# Editing a minibinder against 8-oxo-dGTP diphosphatase

The target is 8-oxo-dGTP diphosphatase from Pseudomonadota, an enzyme that hydrolyses an oxidised nucleotide before it can enter DNA. The binding site spans two beta strands, their neighbouring loops and nearby helical residues.

Target sequence: MCQNSYKLIKLIYSRPILYQSHEIFGSKHIEVAVLVLINHQNRVLLTQRRCDVHLPDYWEFPGGKIESEETPKQALLREIQEELAYQPSQAQAWQKIDYQYPDFSVRLHIFKEHAEQPQVHSNEQQAMQWCAITELSNQQLPPANQGIVDALMQL

Starting binder, 69 residues: SSPPERGLRALKEVLRELDDPEKLMTVREFAAIVRRRFRERFGEAVELEIYAKILGNGWAEFTFFLIFQ

Co-folded model of the target and the binder:
């Protein structure tokens, strides 16, 4: 459907920064719940980003923004039900990852679930794939999701 | 050279100029000055997206995307 021809160049650069402990990220902070769903073939579920946003056709781990008065687990259950018609009731909190964007900060709450044959269905008509953990480095993933891949490759 | 090659070169030159261990900046300050200096060097159509991961020990890992249509 959405066919965008574009050229993407990625560059990684590390440096010391001035860290302010009392105000980590300025005026805006969001928190996101993310599911790492692993099936019996040791593959993880990815969904495709929409073509009308930045980094179109990138893949990502399913999840979404934690709303006010939700726990991270409640947000996970709500988002995964909405996106995949699936209840990740056995998901366990696994990691937290902090990212700083120029205008806001993000905390990812990563949950992991092993399920034999999870019955997932795309409710939003986005593409889905089951990707072998050993092939995750070949996928185009947002930087926030790359930390999840790094953690999975340690297992 | 192609626009992606020139864009990457311009970005690398900006980062080299800012690689001064005596001048510490916040993530926000660094991203803003990179955007400004990159635009001074590269005026062609491109989107520059900047992400940062806090590494601890006072460091951050920046990821830059240059997106050419």
């Amino acid at each position: 459907m959405c066919q965008n021809s574009y050229k993407l160049i990625k560059l990684i650069y590390s440096r010391p920064i001035l860290y302010q402990s009392h105000e980590i990220f300025g005026s805006k902070h969001i928190e996101v719940a993310v599911l790492v769903l692993i099936n019996h073939q040791n593959r993880v579920l990815l969904t495709q980003r929409r073509c009308d946003v930045h980094l179109p056709d990138y893949w990502e781990f399913p999840g979404g923004k934690i709303e006010s008065e939700e726990t991270p687990k409640q947000a996970l259950l709500r988002e995964i039900q909405e996106e995949l018609a699936y209840q990740p009731s056995q998901a366990q909190a696994w990691q937290k990852i902090d990212y700083q964007y120029p205008d806001f900060s993000v905390r990812l709450h990563i949950f992991k679930e092993h399920a034999e044959q999870p019955q997932v269905h795309s409710n939003e008509q986005q593409a889905m794939q089951w990707c072998a953990i050993t092939e995750l480095s070949n996928q185009q993933l947002p930087p926030a999701n790359q930390g999840i891949v790094d953690a999975l490759m340690q297992l | 050279s192609s626009p992606p090659e020139r864009g990457l070169r311009a970005l690398k030159e900006v980062l080299r100029e800012l690689d001064d261990p005596e001048k510490l900046m916040t993530v926000r300050e660094f991203a803003a000055i990179v955007r400004r200096r990159f635009r001074e060097r590269f005026g062609e159509a491109v989107e520059l997206e900047i992400y940062a991961k806090i590494l601890g020990n006072g460091w951050a890992e920046f990821t830059f995307f240059l997106i050419f249509q």

All structures and outcomes here were computed by a prediction model, and real binding may differ.

The binder began with two helices and two strands. Its first strand paired with the target around Q100, and its second ran along target residues K7 to R15. Swaps always refer to the binder, and each round was compared with the current lead, initially the starting design.

## Round 1: A60V/E61D

In the binder's second strand, A60 made a backbone hydrogen bond with target R15 and touched I17, while E61 lay against target I12. Computed binding went down sharply with A60V/E61D. The model could not place the variant reliably. Valine may have crowded the paired strands, though the shorter aspartate could also have contributed.

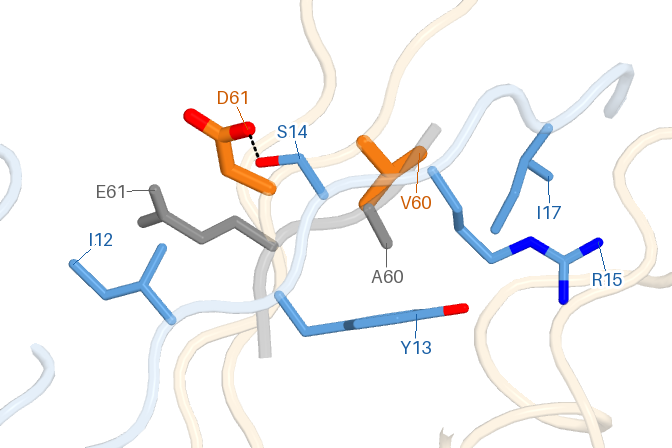
A60V/E61D near target I12, Y13, S14, R15 and I17, with old side chains gray, new ones orange and target residues blue. Dashes in these pictures mark polar contacts in a single prediction; the text follows the consensus of the predictions, so the two can differ.

## Round 2: V27H/A60I/F64V

Binder V27, in the second helix, touched target I17 and Q100. A60 sat by target R15 and I17, and F64 met target L11 through both backbone and side chain. The triple swap scored far below the current lead and had no dependable pose. Crowding near target I17 or lost hydrophobic cover at its L11 were both plausible causes.

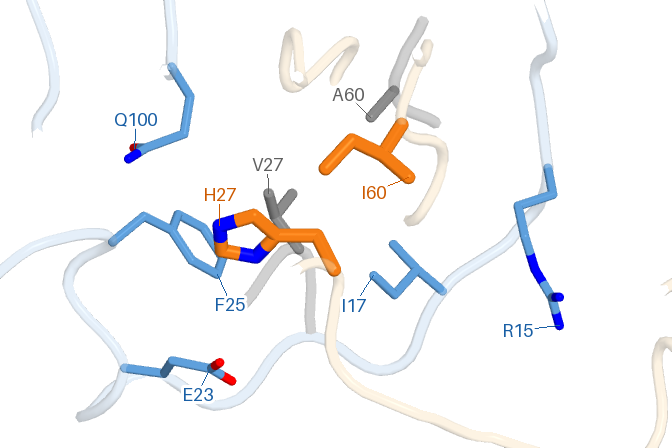
V27H and A60I with target R15, I17, E23, F25 and Q100.

## Round 3: K53E/F68W

Binder K53, in the first strand, rested on target Y99, and F68 shared a backbone hydrogen bond with target K7. The pair was predicted to be deleterious.

W68 kept that bond and touched target K7, L8 and I9, but E53 found no stable partner. Binder F62 and F64 gained contact with target Y13, while binder P4 lost target K7 and I9, and V27 lost Q100. The larger ring may have displaced P4, although the charge reversal could also explain the decline.

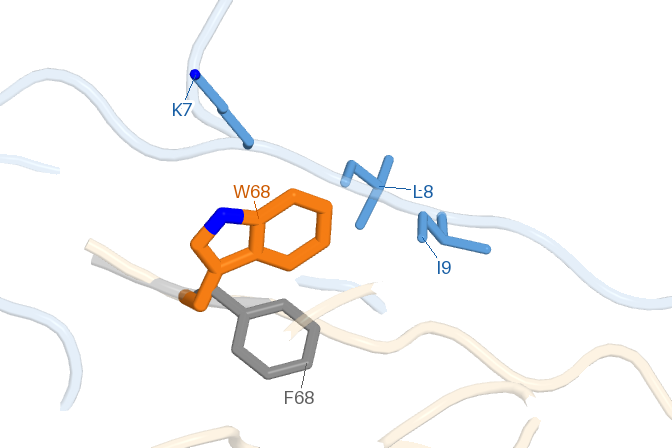
F68W with target K7, L8 and I9, the old binder overlaid on the new pose.

## Round 4: L15Y/L66V

Binder L15, in the first helix, leaned on target Y13, while L66 paired with the backbone of target I9 and touched its side chain. Predicted binding was greatly reduced, and the placement became uncertain. Tyrosine may have been too bulky, or valine too short to cover target I9.

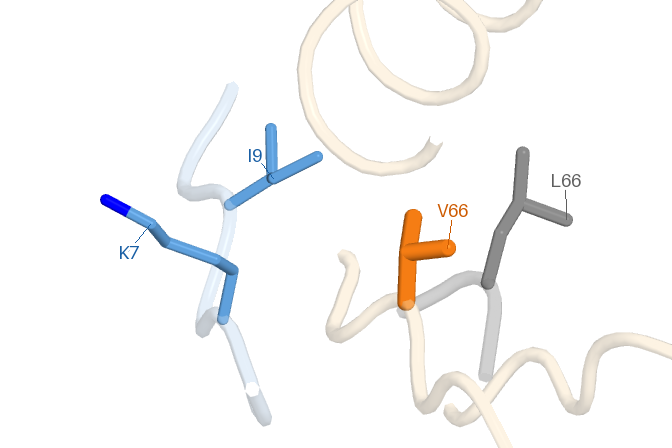
L66V beside target K7 and I9.

## Round 5: K23S

The binder's loop residue K23 formed a hydrogen bond from its backbone to target R15. Replacing it with serine was predicted to be neutral. S23 made the same bond, as might be expected for a contact that does not use the side chain. The swap was not kept.

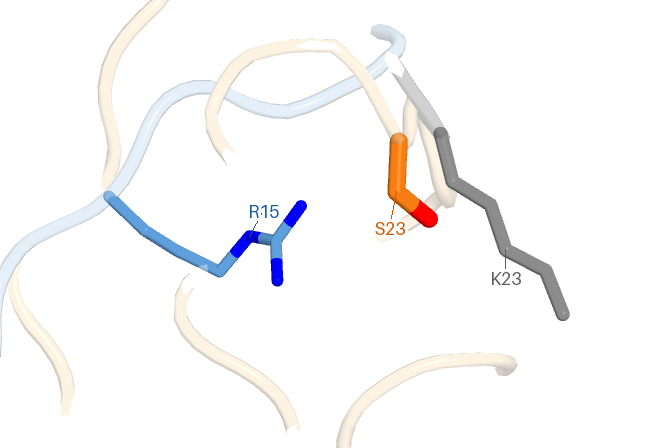
K23S beside target R15.

## Round 6: L15N/E47Q/T63E

Binder L15 touched target Y13, E47 hydrogen-bonded to target H54, and T63 fitted against target K10 and P143. Together the swaps were predicted to impair binding. No trustworthy pose emerged. Asparagine offers an aromatic ring less nonpolar surface than leucine does, but its effect could not be separated from the other changes.

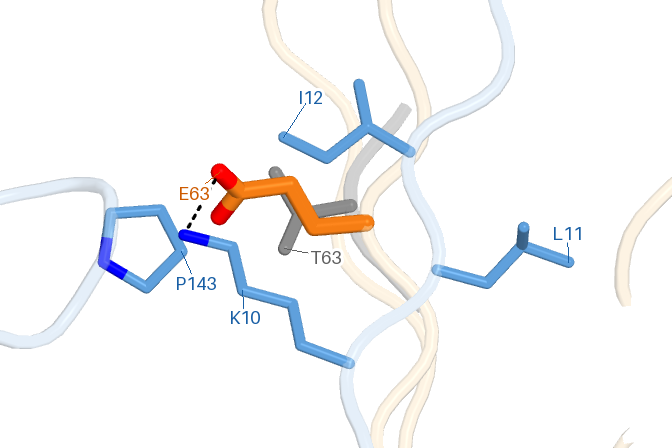
T63E among target K10, L11, I12 and P143.

## Round 7: A60V

This round changed only binder A60, the neighbour of target R15 and I17. The variant scored far below the current lead, with no reliable placement. Valine alone was therefore enough for a large predicted loss. Its branched side chain probably needed more room than the paired strands allowed.

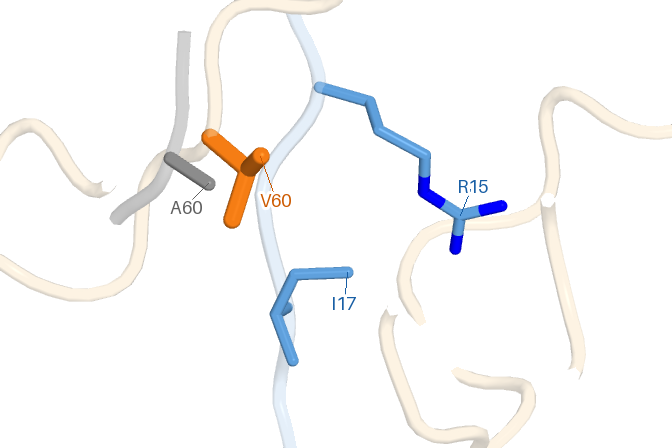
A60V next to target R15 and I17.

## Round 8: P4D/A60K

Binder P4, at the start of the first helix, touched target K7 and I9, and A60 lay against target I17. Computed binding went down, and the model settled on no clear arrangement. Lysine may also have been too large for position 60, though losing the proline contacts could have mattered.

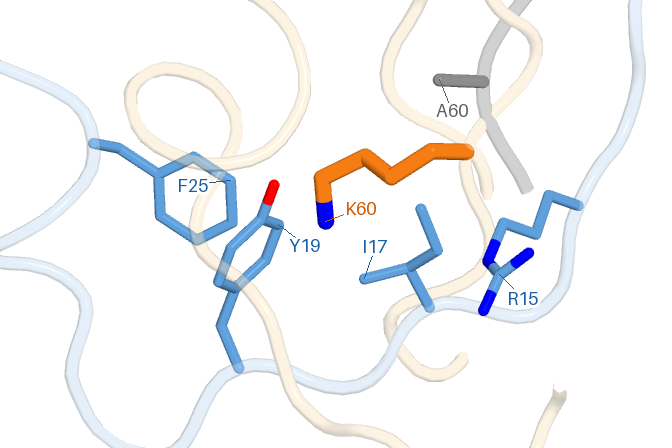
A60K with target R15, I17, Y19 and F25.

## Round 9: P4T/T63I

Binder P4 met target K7 and I9, while T63 sat against target K10 and P143. This combination was predicted to be strongly deleterious. Its pose was too uncertain to reveal a cause, but extra bulk at 63 or loss of the rigid proline might have disturbed the fit.

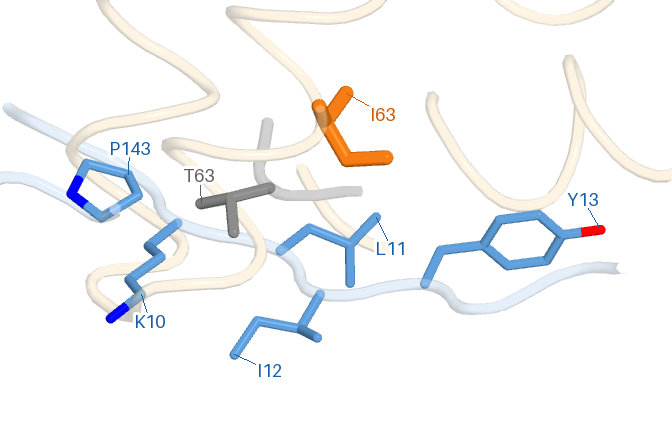
T63I near target K10, L11, I12, Y13 and P143, the variant overlaid on the earlier design's pose.

## Round 10: Y51V

In the binder's first strand, Y51 rested against target Y101 and P143. Predicted binding was improved by valine, and the variant became the current lead.

V51 kept both neighbours and added target Y99. Elsewhere, binder K53 reached target I97, P21 reached P16, and D19 pressed against Y13. Valine suits beta strands, and its smaller size may have let the binder settle closer to the target's aromatic rings.

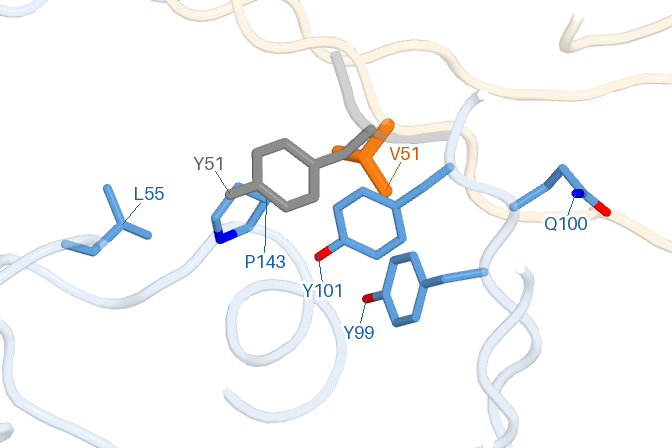
Y51V among target L55, Y99, Q100, Y101 and P143.

## Round 11: E47M/E49Y

Binder E47 now only grazed target H54, whereas E49 lay against that histidine and hydrogen-bonded to it. Computed binding fell steeply with the two swaps, and no credible pose remained. Removing both carboxylates may have cost a useful polar interaction with the histidine.

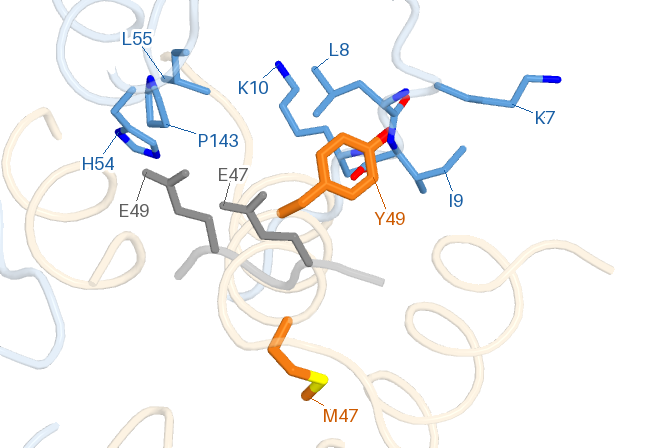
E47M/E49Y near target H54, L55, P143 and K7 to K10, the variant overlaid on the earlier design's pose.

## Round 12: L8M/P21K

Binder L8, in the first helix, covered target I9 and L11, and the loop residue P21 touched target P16. Predicted binding was essentially unchanged, so neither swap was kept.

Both new residues retained those partners, although binder L66 lost its side-chain contact with target I9. Methionine and the hydrocarbon part of lysine apparently supplied comparable surfaces.

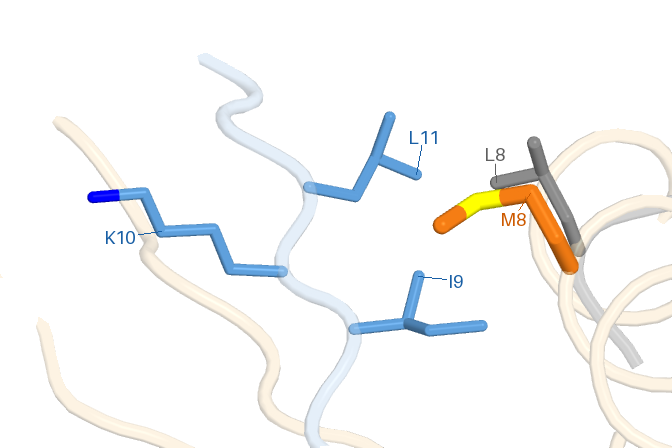
L8M against target I9, K10 and L11.

## Round 13: K53E

In the current lead, binder K53 lay across target I97 and Y99. On its own, K53E was predicted to impair binding severely, and the variant could not be placed with confidence. Binder E61 was already close to target D150, so another acid nearby may have concentrated too much negative charge.

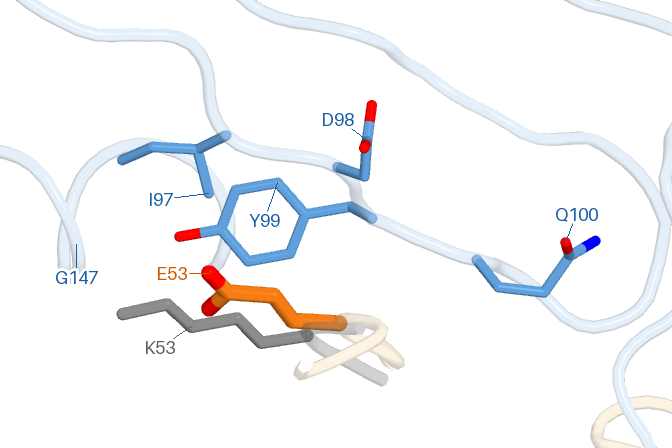
K53E near target I97, D98, Y99, Q100 and G147, the variant overlaid on the earlier design's pose.

## Round 14: F65Y/L66M

In the binder's second strand, F65 touched target L8, K10 and P143, while L66 paired with and rested on target I9. The double swap was predicted to be beneficial and joined Y51V in the current lead.

Y65 kept the old neighbours, reached target L55 and hydrogen-bonded to the backbone of target L141. M66 preserved the contacts with target I9, which binder F68 now also touched. The added hydroxyl offered a plausible explanation, but neither swap was tested alone.

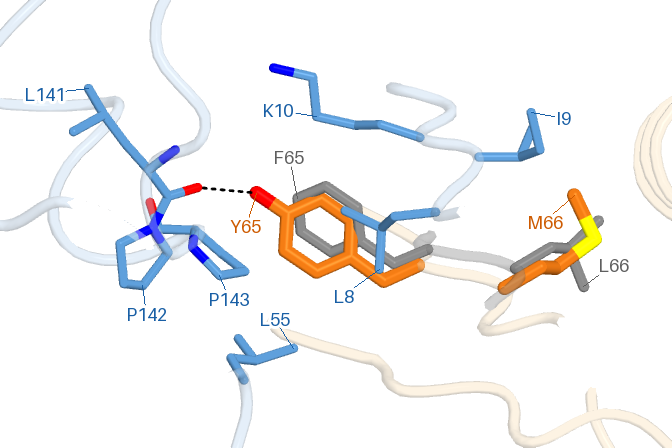
F65Y/L66M with target L8, I9, K10, L55, L141, P142 and P143.

## Round 15: K53E/E61R/Q69N

Binder K53 touched target I97 and Y99. E61 lay against target I12, near the similarly charged D150, and the terminal Q69 brushed target S5 and Y6. The triple swap scored above the current lead, and all three changes were carried forward.

R61 stayed on target I12 and formed a salt bridge with D150. E53 kept its neighbours but sat near that same target aspartate, and N69 remained peripheral. Turning repulsion into attraction at 61 may have made E53 tolerable, though no variant isolated this effect.

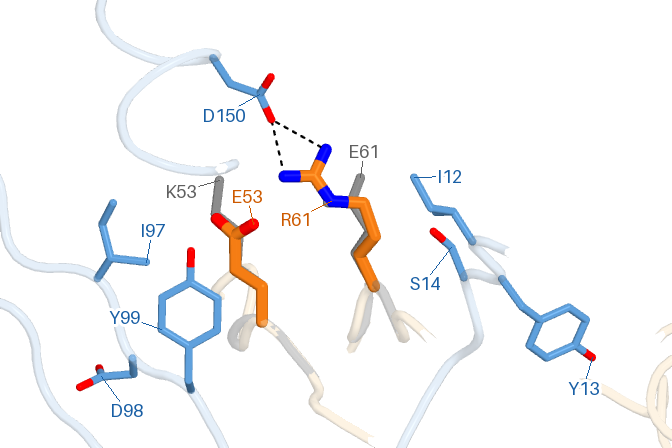
K53E and E61R with target I12, Y13, S14, I97, D98, Y99 and D150.

## Round 16: E53Y

Binder E53 rested on target I97 and Y99, with its negative charge near target D150. With tyrosine there, predicted binding was greatly reduced.

Y53 still touched target I97 and Y99, the like-charge pairing disappeared, and binder E49 gained contact with target H54. These contacts did not explain the loss. The ring may have fitted poorly, or E53 may have helped to position binder R61.

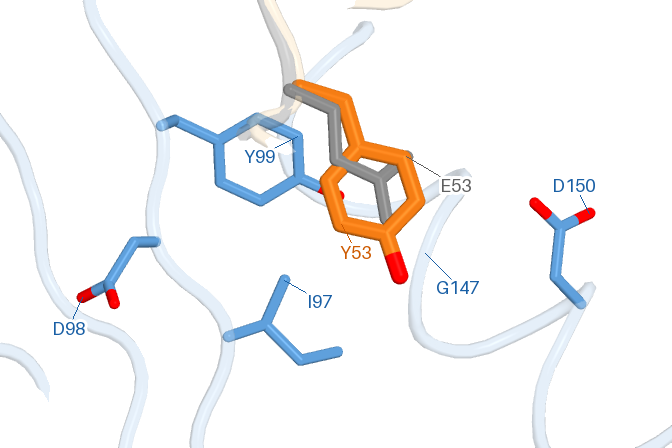
E53Y near target I97, D98, Y99, G147 and D150.

## Round 17: W59N/A60V/F64M

Binder W59 spread over target S14, R15 and P16, and A60 adjoined target R15 and I17. F64 paired with the backbone of target L11 and touched its Y13. Computed binding dropped heavily, leaving no reliable pose. A60V had already been damaging alone, so the result said little about the other two swaps.

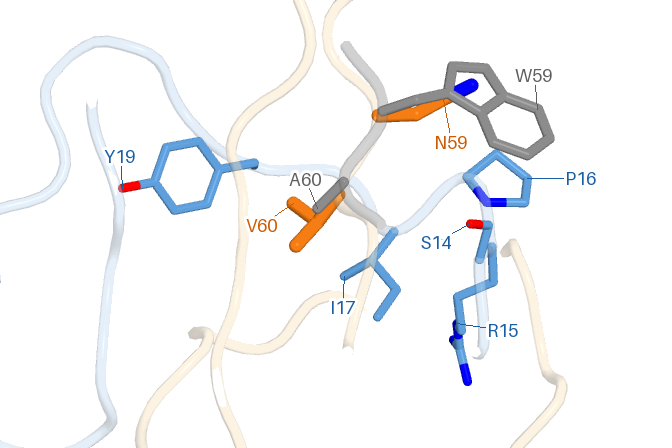
W59N and A60V with target S14, R15, P16, I17 and Y19.

## The resulting design

The best design came from round 15 and carried Y51V/K53E/E61R/F65Y/L66M/Q69N. It scored far above the start, with a confidently predicted interface.

Final sequence: SSPPERGLRALKEVLRELDDPEKLMTVREFAAIVRRRFRERFGEAVELEIVAEILGNGWARFTFYMIFN

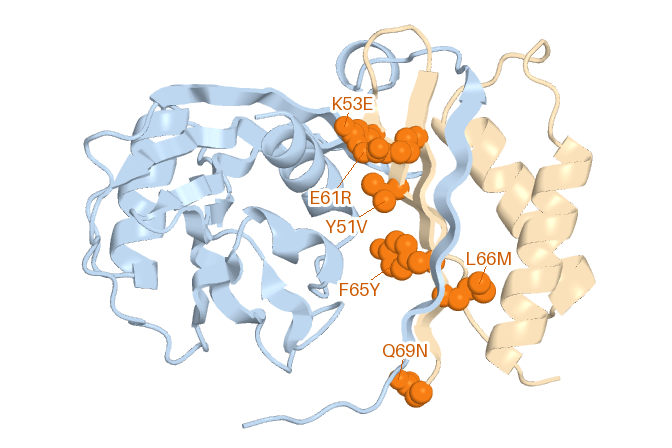
The final complex, with the target pale blue, the binder pale orange and side chains that differ from the start as orange spheres.

## What this target wants from a binder

The predictions favor backbone pairing along both target strands. Binder positions 60, 62, 64, 66 and 68 paired with target R15, Y13, L11, I9 and K7, while 52 and 54 paired with target Q100 and D98. Hydrophobic residues in the binder's first helix covered target I9, L11 and Y13.

The clearest side-chain preferences were alanine at binder position 60, beside target I17, and valine over tyrosine at 51, against target Y99 and Y101. Tyrosine at 65, near target P143, with methionine at 66 was favored as a pair. Arginine at 61, facing target D150, belonged to a favored combination. Binder positions 8, 21 and 23 tolerated the swaps tried.

The predictions argue against enlarging binder A60, placing tyrosine at 53, or putting acids at both 53 and 61. Binder P4, L15, V27, E49, W59, T63 and F64 are reasonable to retain, although they were changed only in combinations and their individual importance remains uncertain.